Edits to a minibinder against actin-depolymerizing factor 5

The site on actin-depolymerizing factor 5, from flowering plants (Mesangiospermae), posed a problem of mixed chemistry. One helix displayed isoleucines and a leucine directly beside an arginine and a lysine, with a glutamate in the adjoining loop. A binder covering the nonpolar side chains therefore also had to accommodate charges of both signs.

Target sequence: MAMAFKMATTGMRVTDECTSSFMDMKWKKVHRYIVFKIEEKSRKVTVDKVGGAGESYHDLEDSLPVDDCRYAVFDFDFVTVDNCRKSKIFFIAWSPEASKIRAKILYATSKDGLRRVLEGIHYELQATDPTEMGFDIIQDRAK

Starting binder, 94 residues: SEEFRRLLAVFMDFADDVTDGLEAQRARNGGRGLSAAQLARTFARAMRRRARELARQLLLHLLRNGTPEVRGLVAFTFREVAKLMRRFARPPNQ

The two are predicted to dock like this:
Amino acid sequence: MAMAFKMATTGMRVTDECTSSFMDMKWKKVHRYIVFKIEEKSRKVTVDKVGGAGESYHDLEDSLPVDDCRYAVFDFDFVTVDNCRKSKIFFIAWSPEASKIRAKILYATSKDGLRRVLEGIHYELQATDPTEMGFDIIQDRAK
Amino acid sequence: SEEFRRLLAVFMDFADDVTDGLEAQRARNGGRGLSAAQLARTFARAMRRRARELARQLLLHLLRNGTPEVRGLVAFTFREVAKLMRRFARPPNQ
Repeated sequence: MAMAFKMATTGMRVTDECTSSFMDMKWKKVHRYIVFKIEEKSRKVTVDKVGGAGESYHDLEDSLPVDDCRYAVFDFDFVTVDNCRKSKIFFIAWSPEASKIRAKILYATSKDGLRRVLEGIHYELQATDPTEMGFDIIQDRAK
Repeated sequence: SEEFRRLLAVFMDFADDVTDGLEAQRARNGGRGLSAAQLARTFARAMRRRARELARQLLLHLLRNGTPEVRGLVAFTFREVAKLMRRFARPPNQ
């Protein structure tokens, strides 16, 4: 799980759909989450799924495959104790134990490239099973 | 860098070879886990298959770049392979 310290970027191309969908989530608030995947043969990061503003974190959790890697972003909206609405954007690196090692390597080495084009992420989670990305962890980080 | 991409591909192919070898041996075991000797032979076979290309790509990468990227890639790959091998291992009393 501690891969970020020495890995070079792989130079994966981030498609325009990734950046435009992220900006729509961030500024227009029309998406609750976005799931990204790597297309290895074409060397691209692409959008796998977009969650509408009415979907929940649980819907994001349900969308992640048990045997393959993904990246995701989640827009956590909450109201502070002084009645201010806040938004915190989480980046999630989903790398389940049942995924192929090939995929784990590819996603670990490509993460920083995606993170550089998705500006304004507040928190990052690395998860190998659902307990490492539970909603309680989201709430804890955001306080 | 193109050199890192080529090295990465060899490590990914090596990981696939280990996975395929473990699955094939478990099938030969009738679905049972692998003995320590079977695990060692499977790993060694995958390493031998990729040894020449791994050495070549490692050398090409190191001629143009430093070692930190390589160290990270090696550490990650071998940790994941070790975890996979443990999942295929026969319990000690079998």

All structures and effects on binding were predicted by computation, and none was measured. Below, target residues are marked as such, and all other residues and all edits belong to the binder.

The starting design used helices 1 and 3. Its L8, M12, A15, F76, T77 and L84 lay against target I101 or I105. D13 and D16 formed salt bridges with target R102, E80 with target K104, and K83 and R87 with target E97. Each design was compared with the parent sequence, meaning the best design up to that point, and its edits were discarded unless stated otherwise.

1. R5S/A15R changed helix 1, where R5 had rested against the like-charged target R43 and A15 against target I101. Predicted affinity fell sharply, and the model could not place the binder reliably. An arginine may have been too large and polar for the space beside target I101, although its effect was not separated from that of R5S.

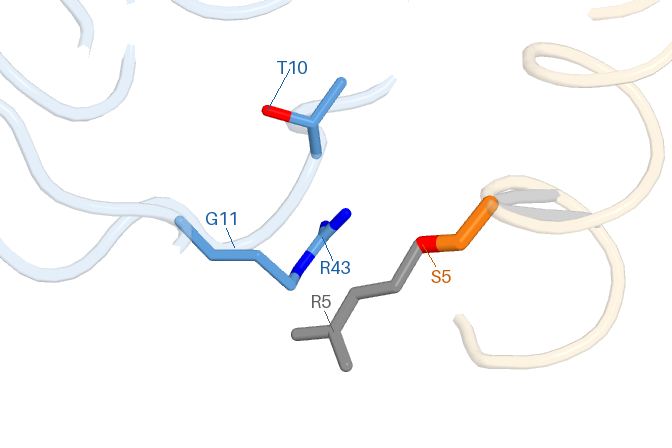
R5S, overlaid on the parent pose near target T10, G11 and R43, with the old side chain in gray, the new one in orange and target residues in blue. The close-ups each come from a single predicted structure, whose polar contacts are dashed; only those that persist from model to model count as bonds in the text.

2. E3D/F4W altered the beginning of helix 1. E3 had made no lasting contact, and F4 had leaned on target T109. The design scored above the starting binder and became the parent sequence. D3 stayed off the target, W4 only grazed target T9, T10 and T109, and L8 lost its contact with target I105. These contacts did not explain the gain.

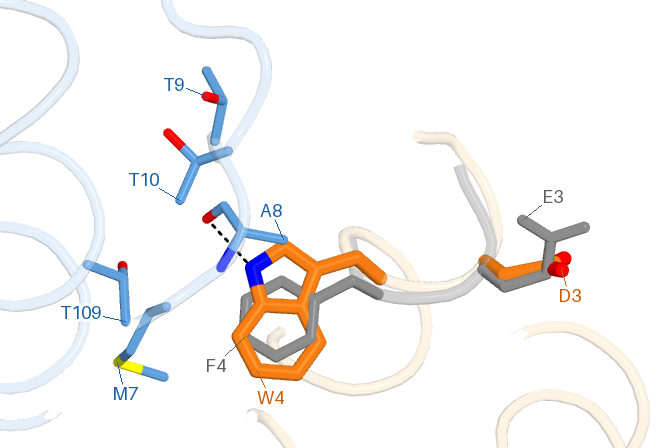
F4W and E3D, with target M7, A8, T9, T10 and T109.

3. M12L/G72A replaced a helix 1 methionine that lay across target R102 and I105, and a helix 3 glycine with no stable partner. By the model, the design was less likely to bind. L12 kept both contacts, reached target L106 and added a backbone hydrogen bond to target R102, while A72 brushed target M3 and A4. Elsewhere, E69 met target M7 and A8, but L8 left target T109. Branched leucine may have seated the helix less well than flexible methionine, despite the added contacts.

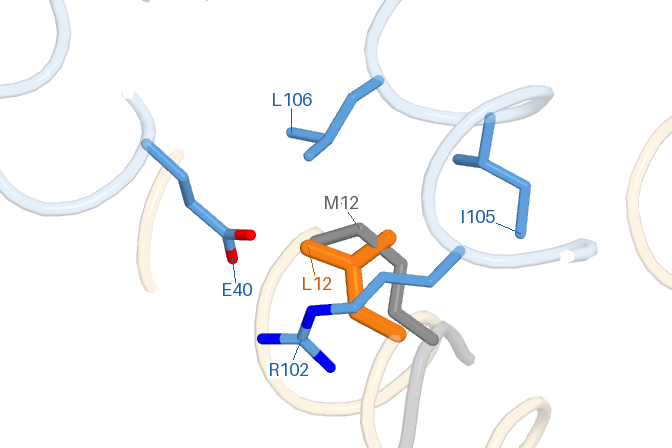
M12L, with target E40, R102, I105 and L106.

4. T77M/L84M put two methionines in helix 3, where T77 had touched target I105 and L84 target I101. The design scored far below the parent sequence. M84 still met target I101, but M77 only skimmed target I105. A long side chain may have fitted poorly in threonine's place, though either edit could have been responsible.

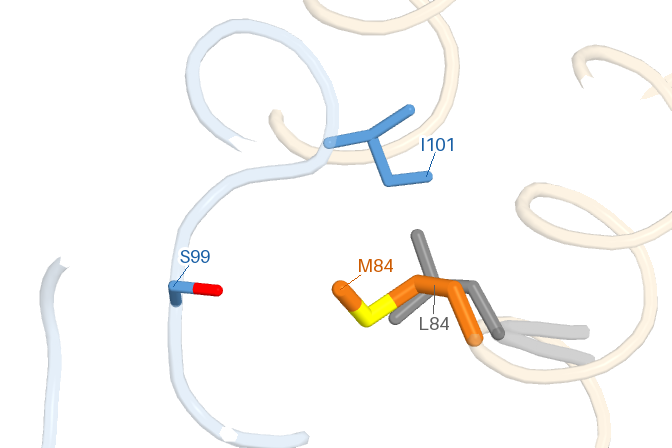
L84M, with target S99 and I101.

5. M12L/R79L again replaced the methionine facing target R102 and I105, this time with a change to a helix 3 arginine outside the interface. Predicted affinity fell steeply. L12 contacted target R102, I105 and L106, L79 found no partner, and L8 again left target T109. Two losses sharing M12L cast suspicion on leucine, without isolating it.

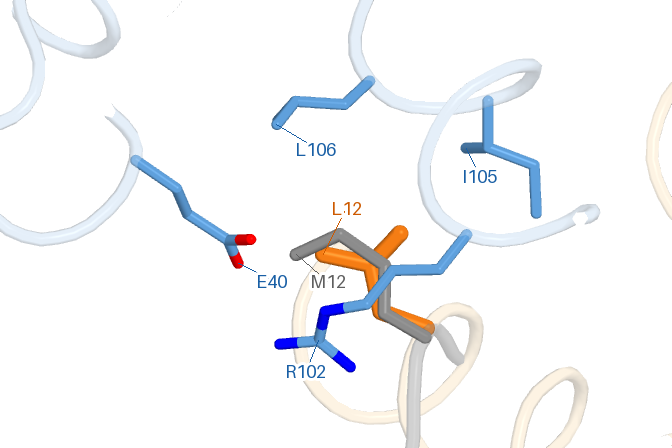
M12L beside target E40, R102, I105 and L106.

6. S1R/R5E/L8V/E80L spanned the N-terminus and both contact helices. S1 had brushed target T9, R5 had met target R43, and L8 target T10 and T109. E80 had lain against target I101 and K104, forming a salt bridge with the latter. The design scored below the parent sequence. R1 was free, V8 kept the leucine's contacts, and E5 gained a salt bridge with target R43 and a hydrogen bond to the backbone of target G11. L80 preserved the packing but could not pair with the lysine's charge, a loss that may have outweighed those gains.

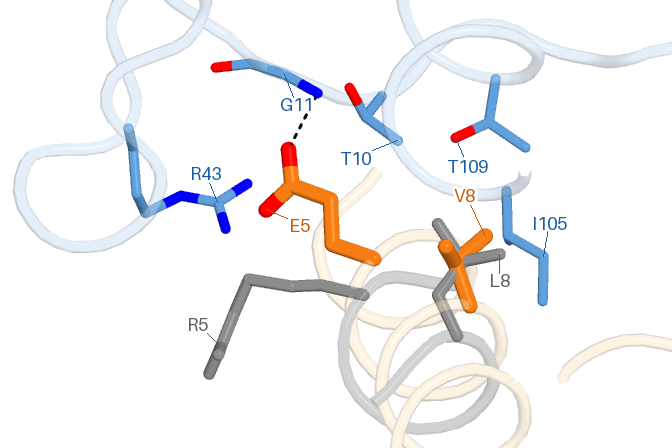
R5E and L8V, with target T10, G11, R43, I105 and T109.

7. T77I/E80D changed the helix 3 threonine on target I105 and the glutamate on target I101 and K104. Predicted affinity fell. I77 still met target I105. D80 kept the salt bridge and the contact with target I101, but no longer lay along target K104. Glutamate's extra methylene may have mattered, as may threonine's small size.

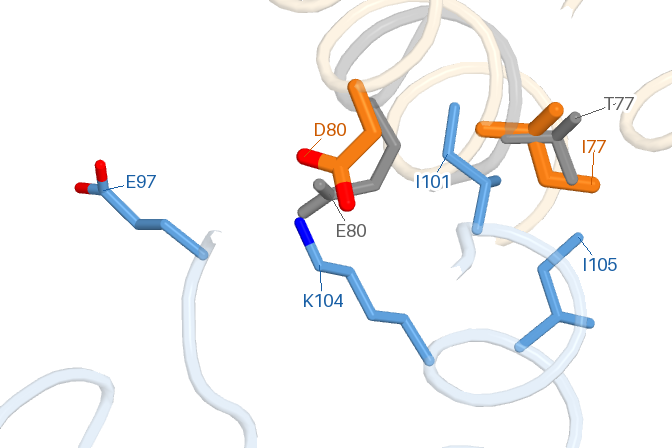
E80D and T77I, with target E97, I101, K104 and I105.

8. S35T/T67V/G72A/V81I edited one loop position and three in helix 3. Of these, only V81 had reached the target, lightly touching its I101. The design was more likely to bind, by the model, and all four edits entered the parent sequence. I81 grazed target I101 as before and the others made no lasting contact, so the interface offered no explanation. The edits may have stabilized the binder itself, since alanine, for example, favors a helix more than glycine does.

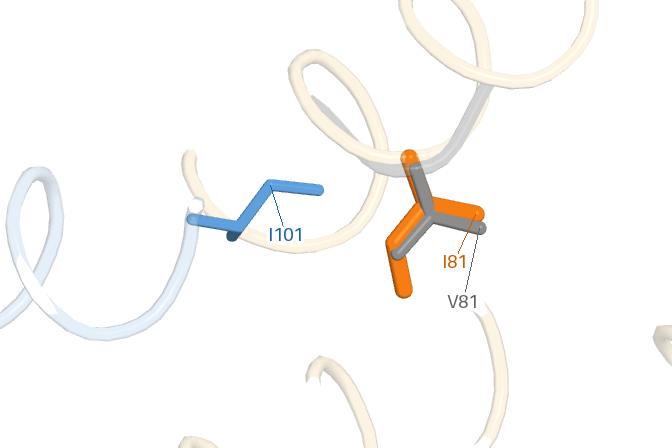
V81I, with target I101.

9. R5Q/R50H replaced an arginine lying against target T10 and R43, and another in helix 2 that had no target contact. Predicted affinity was essentially unchanged, and the parent sequence was retained. Q5 formed a hydrogen bond with target R43, W4 reached target F5, and H50 remained outside the interface. Exchanging a like-charge contact for a hydrogen bond apparently brought little, perhaps because water already screened the charges.

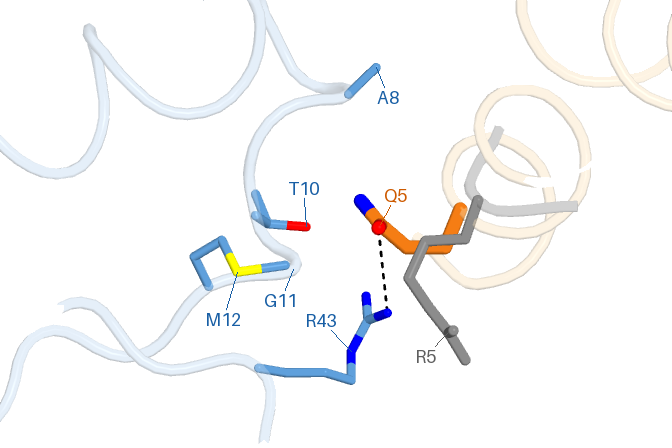
R5Q, with target residues A8, T10, G11, M12 and R43.

10. R5K/F11M changed the same arginine, along with a helix 1 phenylalanine that had skimmed target I105. The design scored about level with the parent sequence and was not adopted. K5 stayed against the like-charged target R43 but lost target T10, and M11 touched target I105 just as lightly. Both positions seemed to tolerate conservative changes.

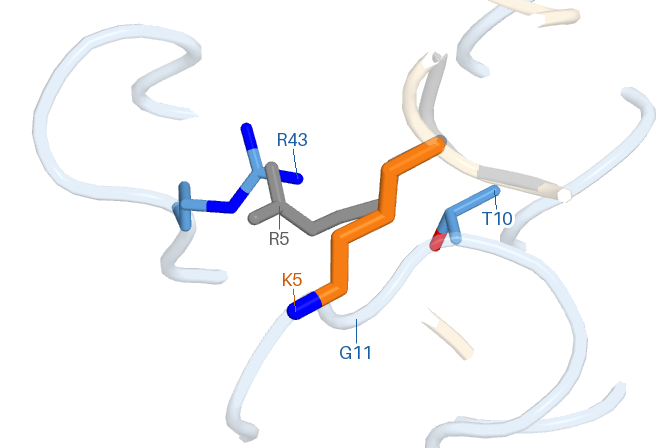
R5K, with target T10, G11 and R43.

11. M12Y/D13N altered neighbors in helix 1: M12 had covered target R102 and I105, and D13 had paired with the charge of target R102. By the model, binding became far less likely. Y12 kept the methionine's contacts, whereas neutral N13 lost the salt bridge and scarcely reached the arginine. The missing charge was a plausible cause, although tyrosine's bulk could have contributed.

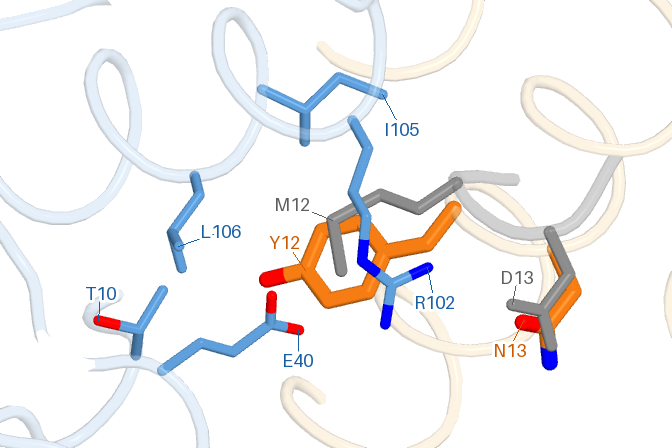
M12Y and D13N, with target T10, E40, R102, I105 and L106.

12. F11M/L84F combined the edit near target I105 with replacement of the helix 3 leucine resting on target I101. Predicted affinity fell. M11 still grazed target I105, and F84 still met target I101. Because F11M had been tolerated in design 10, the likelier cause was an aromatic ring fitting less well than leucine.

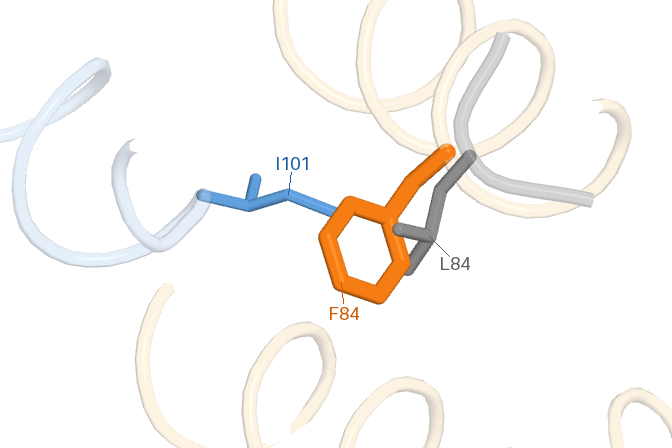
L84F, with target I101.

13. R5L/F11D/E80N/L84E changed R5, on target T10 and R43, and F11, at the edge of target I105. It also replaced E80, paired with target K104, and L84, on target I101. The design scored far below the parent sequence. L5 kept only target T10, N80 lost target K104, and R87 lost its hydrogen bond to the backbone of target E97. D11 and E84 set carboxylates beside target I105 and I101, respectively, probably adding a desolvation cost to that of the broken salt bridge.

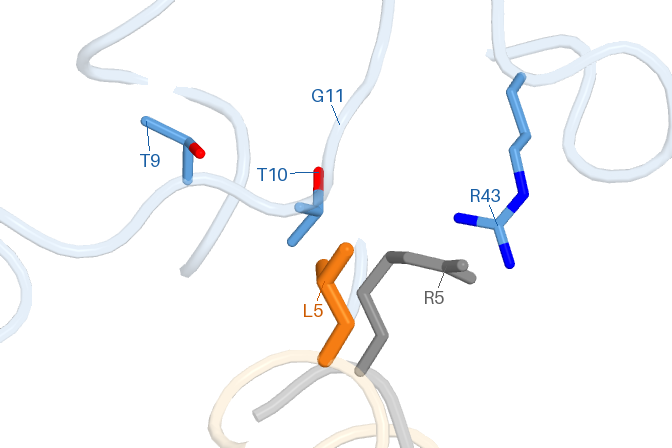
R5L, with target T9, T10, G11 and R43.

14. F11W/M12Q/D13S/E69S replaced three consecutive helix 1 residues that together faced target I105 and R102, plus a helix 3 glutamate without a stable contact. A large fall in predicted affinity followed, and no dependable arrangement of the complex emerged. As in design 11, the methionine and the D13 charge were removed together, so either or both may have mattered, as may the larger ring at position 11.

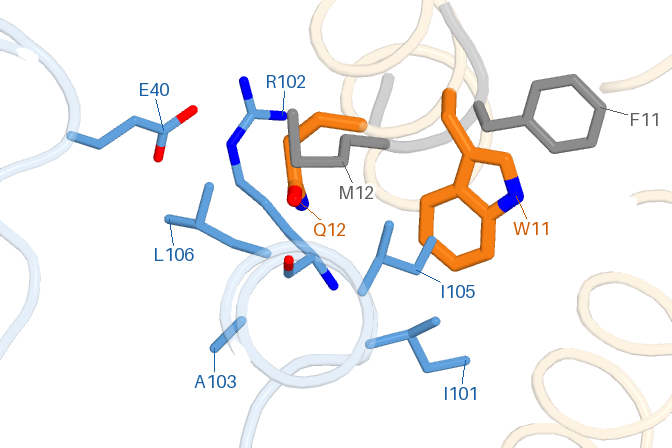
M12Q and F11W, overlaid on the parent pose, with target E40, I101, R102, A103, I105 and L106.

15. F11M/D16I/F76Q/E80F repeated the edit near target I105 and replaced the acids paired with target R102 and K104. It also changed F76, whose ring had spanned target K104, I105 and A108. The design was much less likely to bind, by the model, and its placement was too uncertain to assign contacts. Removing two salt-bridging acids and a broad nonpolar contact probably undermined both helices' hold on the site.

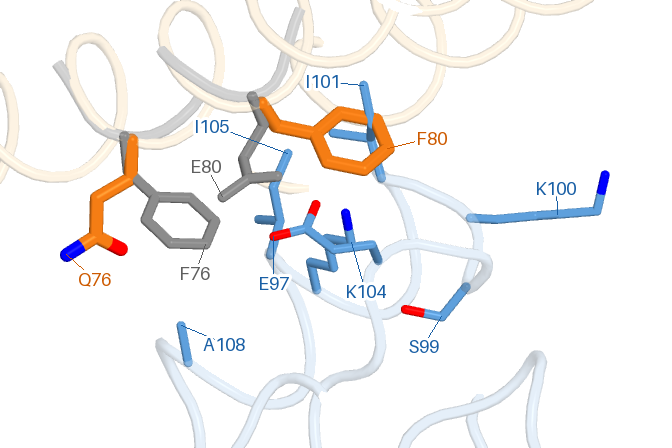
F76Q and E80F, overlaid on the parent pose near target E97, I101, K104, I105 and A108.

16. E2M/M12R/A15G/L73A changed the noncontacting E2, M12 on target R102 and I105, A15 on target I101, and L73, which had brushed target I105. It scored far below the parent sequence, with no reliable bound structure. R12 would have brought a positive charge near target R102, while G15 and A73 offered less nonpolar surface. Any of these could have contributed.

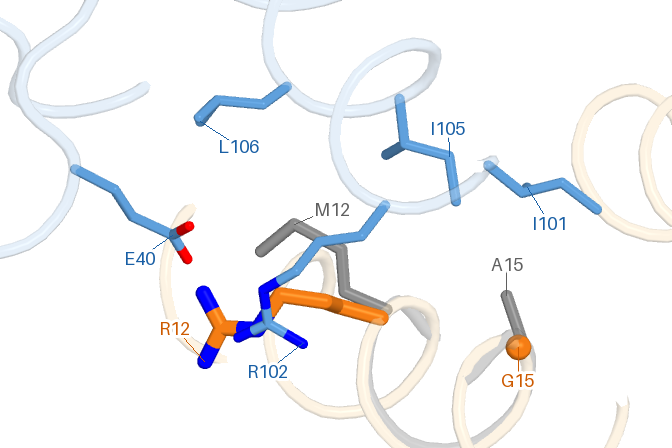
M12R and A15G, overlaid on the parent pose, with target E40, I101, R102, I105 and L106.

17. S1P/D13S/E80W/L84M edited S1, whose backbone had hydrogen-bonded to that of target T9, the acids paired with target R102 and K104, and the leucine on target I101. Predicted affinity fell greatly, and the binder's position was left unresolved. Loss of the two acids was a likely reason, consistent with the earlier designs that lacked either one.

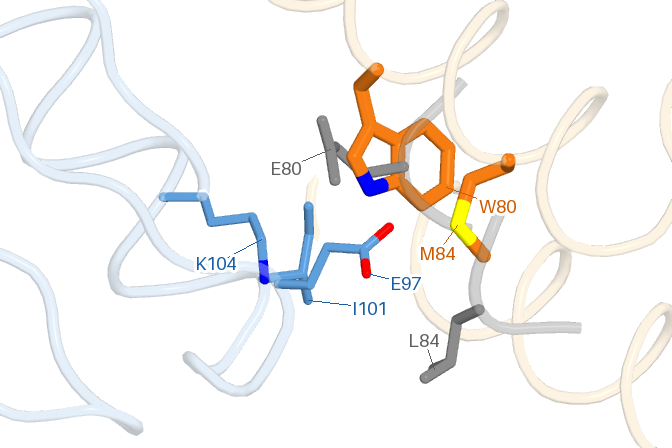
E80W and L84M, overlaid on the parent pose, with target E97, I101 and K104.

Design 8 was the best overall. It carried E3D/F4W/S35T/T67V/G72A/V81I, scored above the starting binder and had a confidently modelled interface.

Final sequence: SEDWRRLLAVFMDFADDVTDGLEAQRARNGGRGLTAAQLARTFARAMRRRARELARQLLLHLLRNGVPEVRALVAFTFREIAKLMRRFARPPNQ

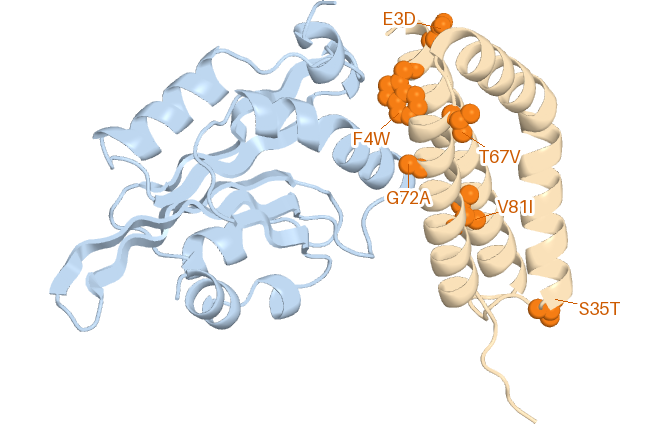
The whole final complex, with the target in pale blue, the binder in pale orange and side chains that differ from the start as orange spheres.

The predictions favored a closely fitted, largely nonpolar patch bordered by complementary charges. Target I105 was covered by flexible M12, aromatic F76 and small T77, and target I101 by small A15 and aliphatic L84. Around them, the favored designs kept acids at positions 13 and 16 for target R102 and a glutamate at position 80 for target K104. K83 and R87 faced target E97 but were never varied. Position 5 accepted lysine or glutamine, and the gains came from groups of mild edits at or beyond the edge of the interface.

Because edits always came in groups, the preference at each position remained an inference. Within that limit, the predictions argued against removing the interface acids or shortening E80, placing charges against the target's isoleucines, replacing M12, and putting bulkier side chains at positions 15, 77 or 84.